Student: How does a small protein grip a surface where aromatic and other oily side chains lie among charged ones, which are costly to pull away from water? The target is a DUF4268 domain-containing protein.

Target sequence: MFSKAEAQQMKKEFWTSFAEAYPRKWMLYDTKIKDVTFKFYIDNKKAQVMLEIEPKDDEKRKIYFEKIESLKSILHEEFLPEAIFEKDYYLETGKAVSRIWVELIGISLYNMASWAMIFRFFSINMDAFERFFYEYEDYIKDLEINT

Starting minibinder: MISEETKELAKRAAQIIIEYGYDEDGSIAFDSDAFEKAGKSREETEILFEALLAYADYLREQR

Tutor: We can compare each variant with the incumbent, the best design so far. All structures and outcomes here are computed rather than measured, and real binding may differ.

Student: Take Y22N/T45S. The binder's loop residue Y22 rests against target K11 and hydrogen-bonds to W15, while T45 in helix 3 has no steady contact.

Tutor: The pair is predicted to impair binding greatly, and no reliable pose emerges. Asparagine probably lacks tyrosine's reach, though the two changes aren't separated.

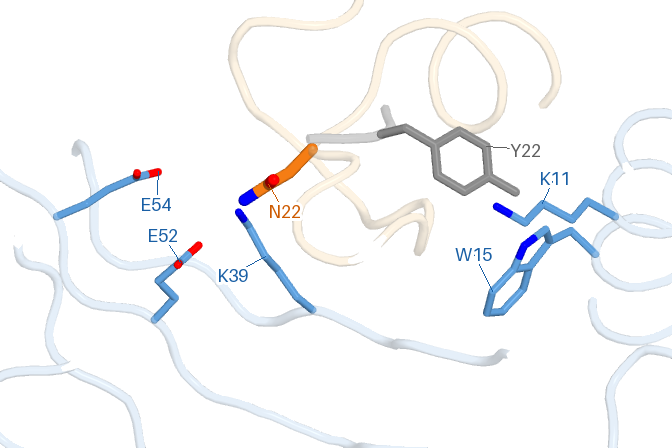
Y22N overlaid on the incumbent's pose near target K11 and W15, with the old side chain gray, the new one orange and target residues blue. Only one of the repeated predictions is pictured each time, with dashes for its possible hydrogen bonds; the text goes by what most predictions agree on, which may be fewer bonds.

Student: What about I18V? That helix 1 isoleucine touches target W15 and W26.

Tutor: This is expected to be a much weaker binder, with its placement uncertain. Valine is only one carbon smaller, which suggests that the packing here needs isoleucine's full length.

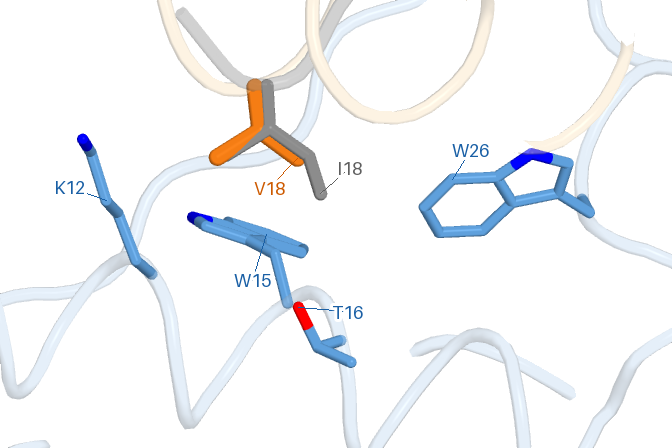
I18V on the incumbent's pose, with target W15 and W26.

Student: S27V changes a loop serine lying against target K39.

Tutor: Predicted binding is far weaker, with no dependable arrangement. Valine might crowd the loop or poorly replace a hydroxyl in polar surroundings.

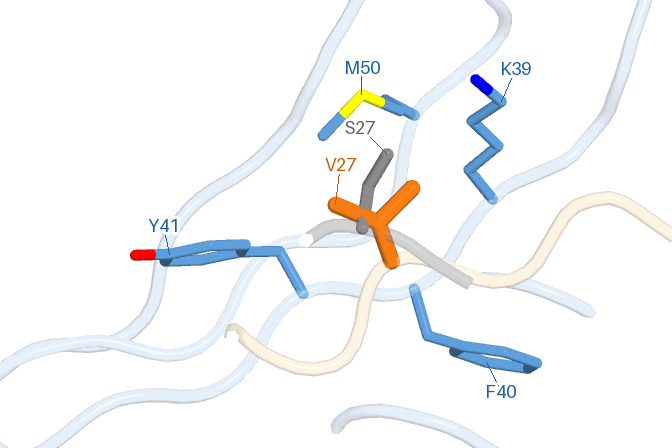
S27V on the incumbent's pose, with target K39, F40 and Y41.

Student: And F30K/F49W? Loop residue F30 nestles among target W15, F18, W26 and F40, while F49 in helix 3 grazes target D30.

Tutor: Together they are predicted to impair binding severely, leaving the pose unresolved. Burying lysine's charge among aromatic rings is a plausible cause, but the tryptophan may contribute.

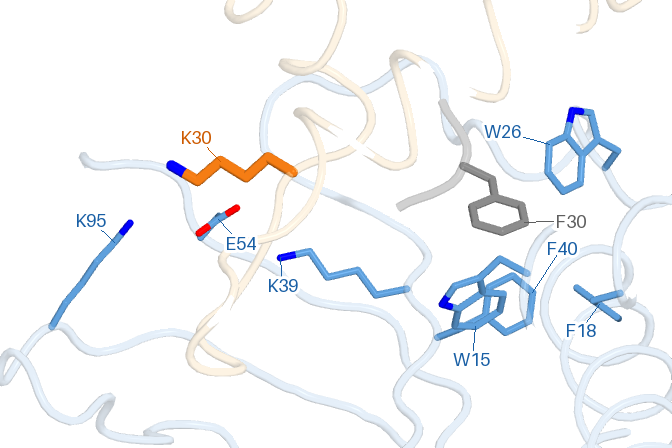
F30K on the incumbent's pose, among target W15, F18, W26 and F40.

Student: In D31L/L53I, loop residue D31 only brushes target Y29, D30 and T37, and L53 in helix 3 skims target M27.

Tutor: Expect a far weaker binder, with no trustworthy placement. Such light contacts don't explain the loss or show which change is responsible.

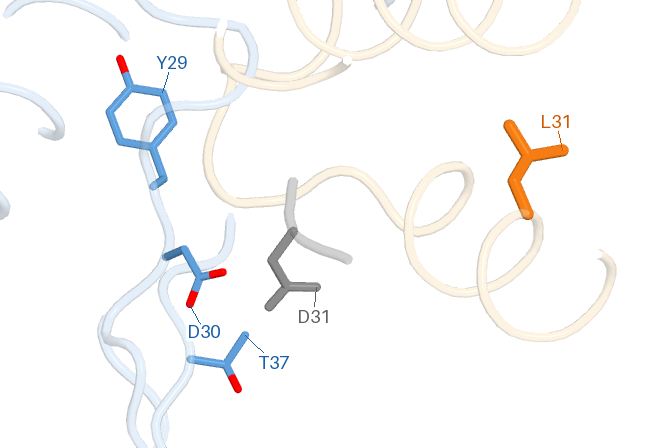
D31L on the incumbent's pose, with target Y29, D30 and T37.

Student: D25T replaces a loop aspartate that forms a salt bridge with target R99 but sits near the like-charged E52.

Tutor: It is predicted to impair binding sharply, and the pose is uncertain. The salt bridge may be worth more than any relief from repulsion.

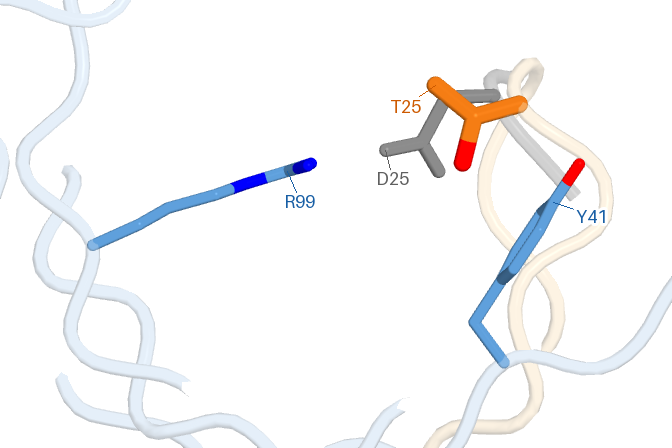
D25T on the incumbent's pose, with target Y41 and R99.

Student: What does F30R do alone, where the phenylalanine meets target W15, F18, W26 and F40?

Tutor: It is expected to give a much weaker binder, without a clear pose. This change isolates the position, and suggests that arginine's flat but charged tip cannot replace a nonpolar ring.

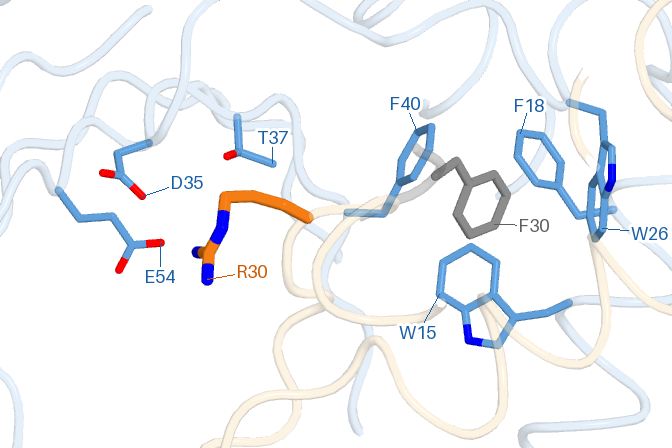
F30R on the incumbent's pose, among target W15, F18, W26 and F40.

Student: A14L enlarges a helix 1 alanine that touches target W26.

Tutor: That is predicted to improve binding greatly, and the variant becomes the incumbent. L14 lies against target T16 and A19. Binder Q15 now meets target K12 and hydrogen-bonds to T16, while binder I17 reaches target L28. Leucine probably fills space that alanine leaves open, seating more of the helix against the target.

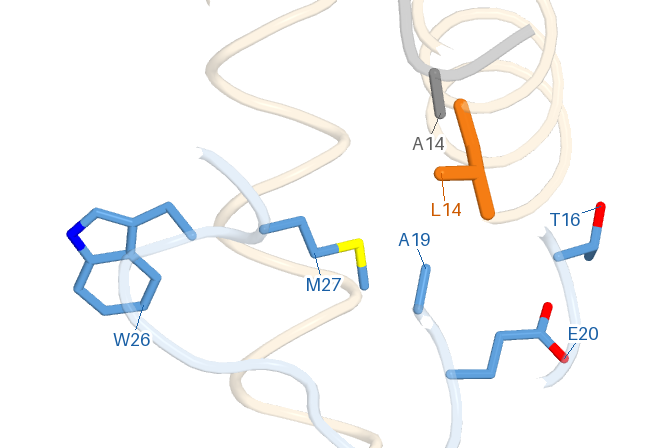
A14L with target T16, A19 and W26.

Student: On that incumbent, binder I18 contacts target W15 and T16. What about I18E?

Tutor: Expect a far weaker binder. Glutamate lies against target K12 and W15, but binder L14 loses target T16, and binder Q15 loses its contacts. A charge in this nonpolar spot seems to unsettle the helix, despite the nearby lysine.

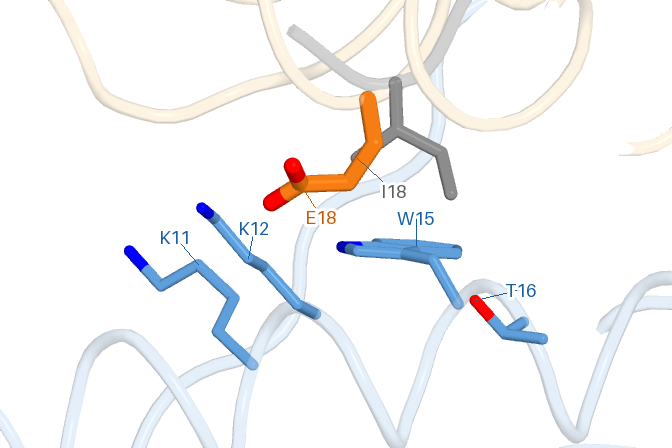
I18E with target K12, W15 and T16.

Student: Consider F30V/L53F. Binder F30 now touches target W15, F18 and Y29, sharing a backbone hydrogen bond with Y29, and binder L53 touches target W26.

Tutor: The pair is predicted to impair binding heavily. V30 scarcely reaches target W26 and Y29, and F53 meets target M27. The pose shifts, adding some contacts but detaching binder Q15 and I17 and bringing binder R60 near target R24, another positive charge. Valine may underfill the aromatic patch, though either change could drive the shift.

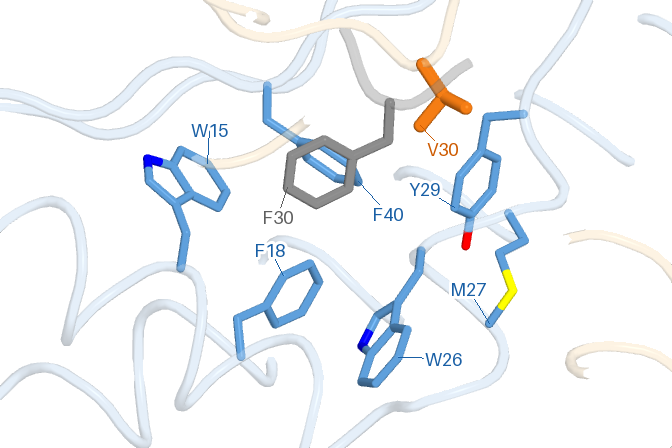
F30V with target W15, F18, W26 and Y29.

Student: L14E swaps the leucine on target T16 and A19 for an acid.

Tutor: Predicted binding falls steeply, with no settled pose. Since leucine beats both alanine and glutamate, the position probably needs bulk that is also nonpolar.

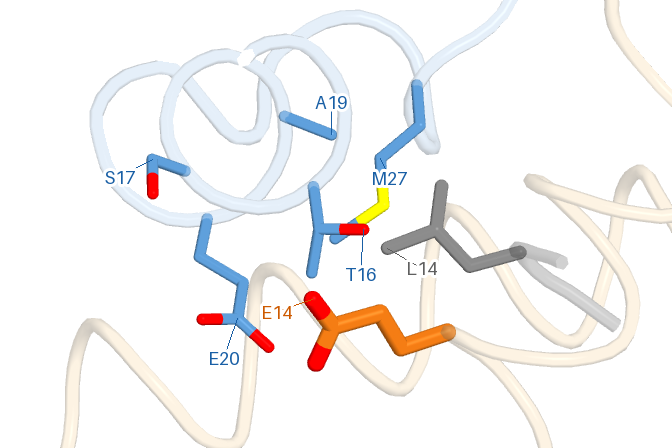
L14E on the incumbent's pose, with target T16, A19 and E20.

Student: And I18Q/A56I? I18 sits on target W15 and T16, and A56 in helix 3 on target M27.

Tutor: This is expected to be a much weaker binder. Q18 touches target K12 and W15 and hydrogen-bonds to T16, while I56 meets target P23 and R24. Despite gains elsewhere, binder Q15 and I17 lose their contacts. The new hydrogen bond may not repay the loss of isoleucine's fit, but added bulk at 56 could also displace the binder.

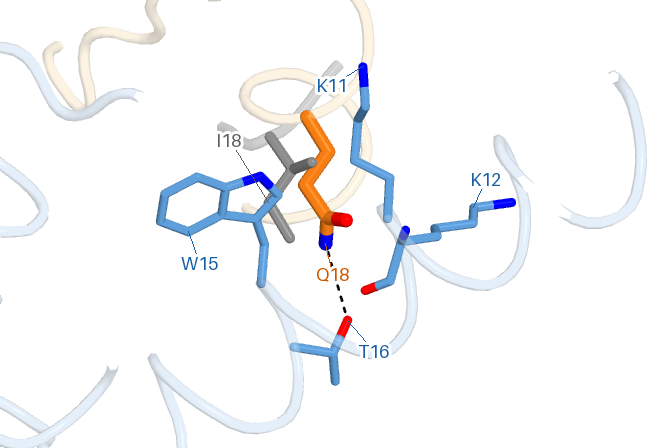
I18Q with target K12, W15 and T16.

Student: In Q15N/D31Y, Q15 in helix 1 touches target K12 and hydrogen-bonds to T16, while binder D31 rests against target D30.

Tutor: These are predicted to impair binding greatly, and the placement is unclear. Asparagine may fall short of target T16, or tyrosine may crowd the loop.

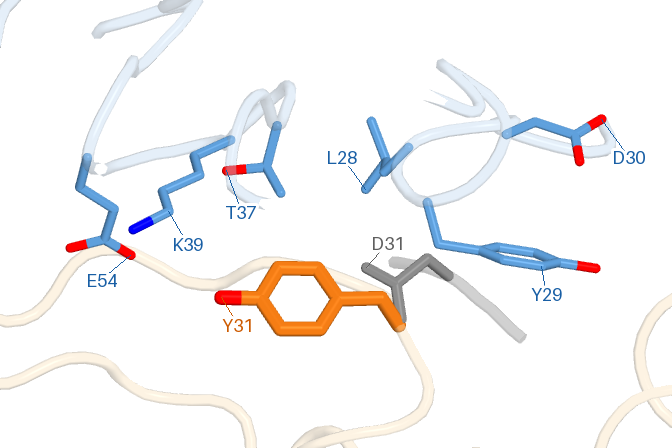
D31Y with target Y29, D30 and T37.

Student: I28W changes a loop isoleucine that contacts target W15 and F40 and pairs backbone to backbone with F40.

Tutor: A far weaker binder is expected, with no convincing pose. The large indole may prevent the loop from approaching the target strand closely enough to hydrogen-bond.

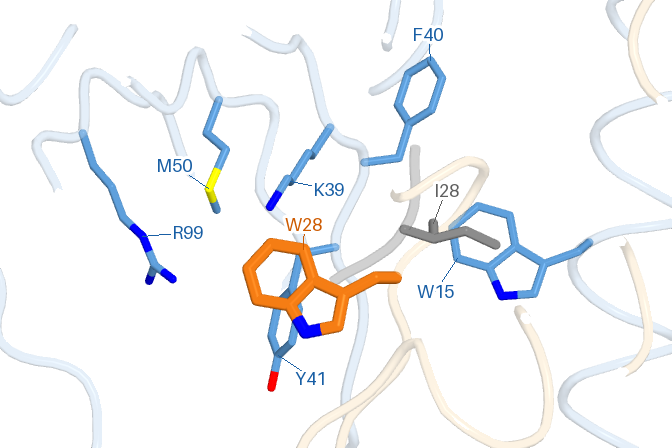
I28W with target W15, K39 and F40.

Student: R63Q alters the binder's C-terminal residue, which has no lasting target contact.

Tutor: It is predicted to improve binding, and joins A14L in the incumbent. Q63 hydrogen-bonds to the backbone of target A21, although binder L53 leaves target W26 and binder R60 loses its hydrogen bond to target P23's backbone. A neutral amide may settle more easily beside the target loop carrying R24 and K25.

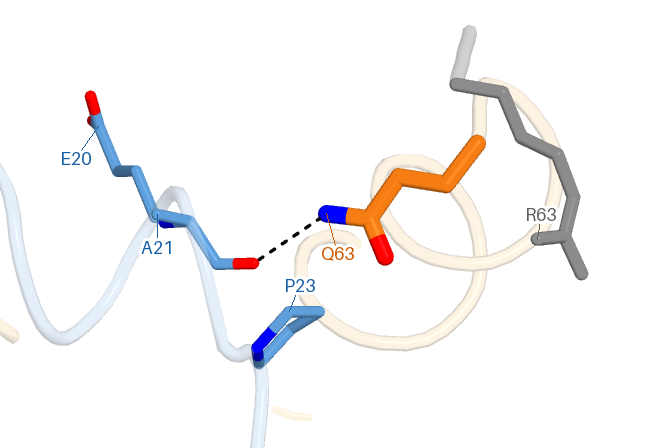
R63Q with target E20, A21 and P23.

Student: What of I28S/L53I? Binder I28 still holds target W15 and F40, and binder L53 now touches target L28.

Tutor: The variant is predicted to impair binding severely, with no reliable pose. Serine probably leaves the aromatic surface uncovered, but L53I also appears in an earlier losing pair and may share the blame.

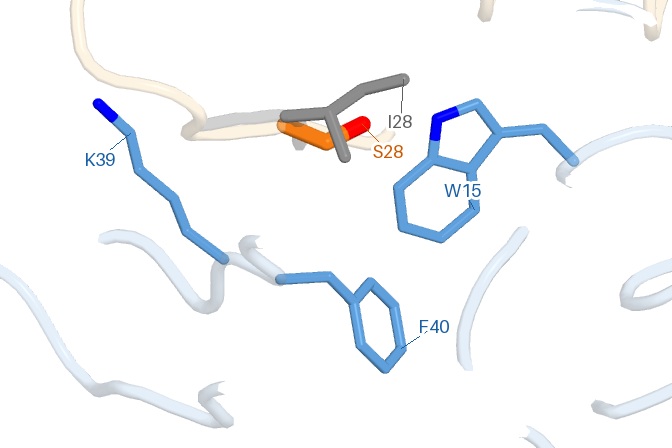
I28S on the incumbent's pose, with target W15, K39 and F40.

Student: S32R changes a helix 2 serine with no steady partner on the target.

Tutor: Expect a much weaker binder. Arginine finds no steady partner either. Among other rearrangements, binder F49 moves from target L28 to M27, and binder Y55 loses its packing against target E20. These contacts don't explain so large a loss.

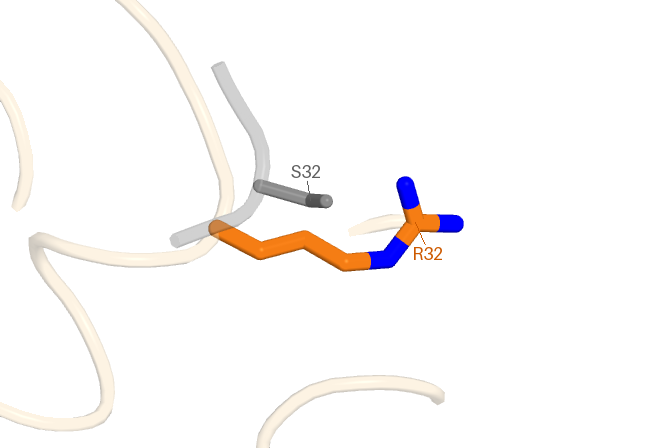
S32R, with no target residue close enough to draw.

Student: And L9I/L53E? L9 in helix 1 has no stable target contact, and L53 lies against target L28.

Tutor: This is expected to be a stronger binder, so both changes are kept. I9 still lacks a steady contact, while E53 lies against target W26 and hydrogen-bonds to it. Binder F49's backbone also bonds to that tryptophan, and binder L14 and F30 gain packing on target M27 and Y29, respectively. Glutamate may suit this spot by offering both a carbon stem and a polar tip, but neither change is tested alone.

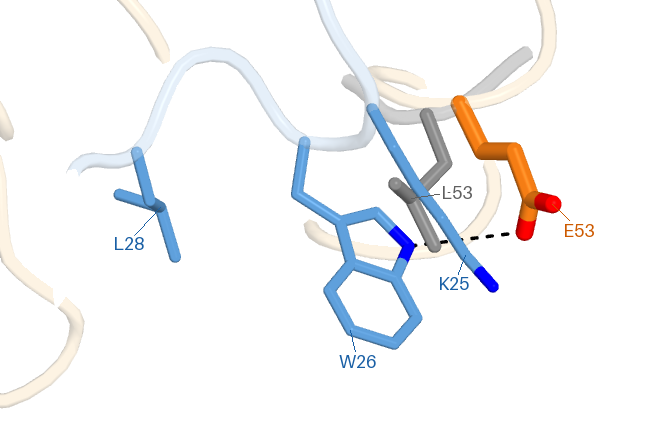
L53E with target K25, W26 and L28.

Student: Which design is best overall?

Tutor: The one carrying L9I/A14L/L53E/R63Q, which is expected to be a far stronger binder than the start and has a confidently predicted interface.

Final sequence: MISEETKEIAKRALQIIIEYGYDEDGSIAFDSDAFEKAGKSREETEILFEALEAYADYLREQQ

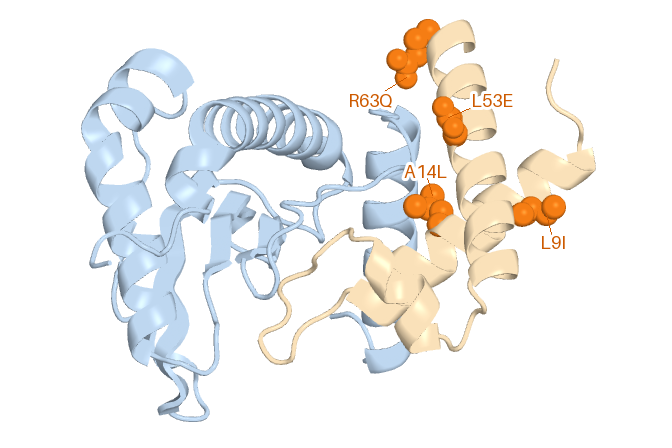
The final complex, with the target pale blue, the binder pale orange and side chains that differ from the start as orange spheres.

Student: So what does this target want from a binder?

Tutor: The predictions favor closely fitted nonpolar side chains: leucine at 14 against target T16, A19 and M27, isoleucines at 18 and 28 around target W15, and phenylalanine at 30 against target W15 and Y29. The loop backbone at 28 and 30 hydrogen-bonds to target F40 and Y29, while binder F49 and L52 cover target W26.

Around that core they favor aspartate at 25 for target R99, serine at 27 and glutamine at 63. Support for binder Q15, Y22 and E53 as hydrogen-bonding residues is less direct, since it comes from paired changes. They disfavor acids at 14 or 18, positive charge at 30, a shorter side chain at 18, tryptophan at 28 and arginine at 32.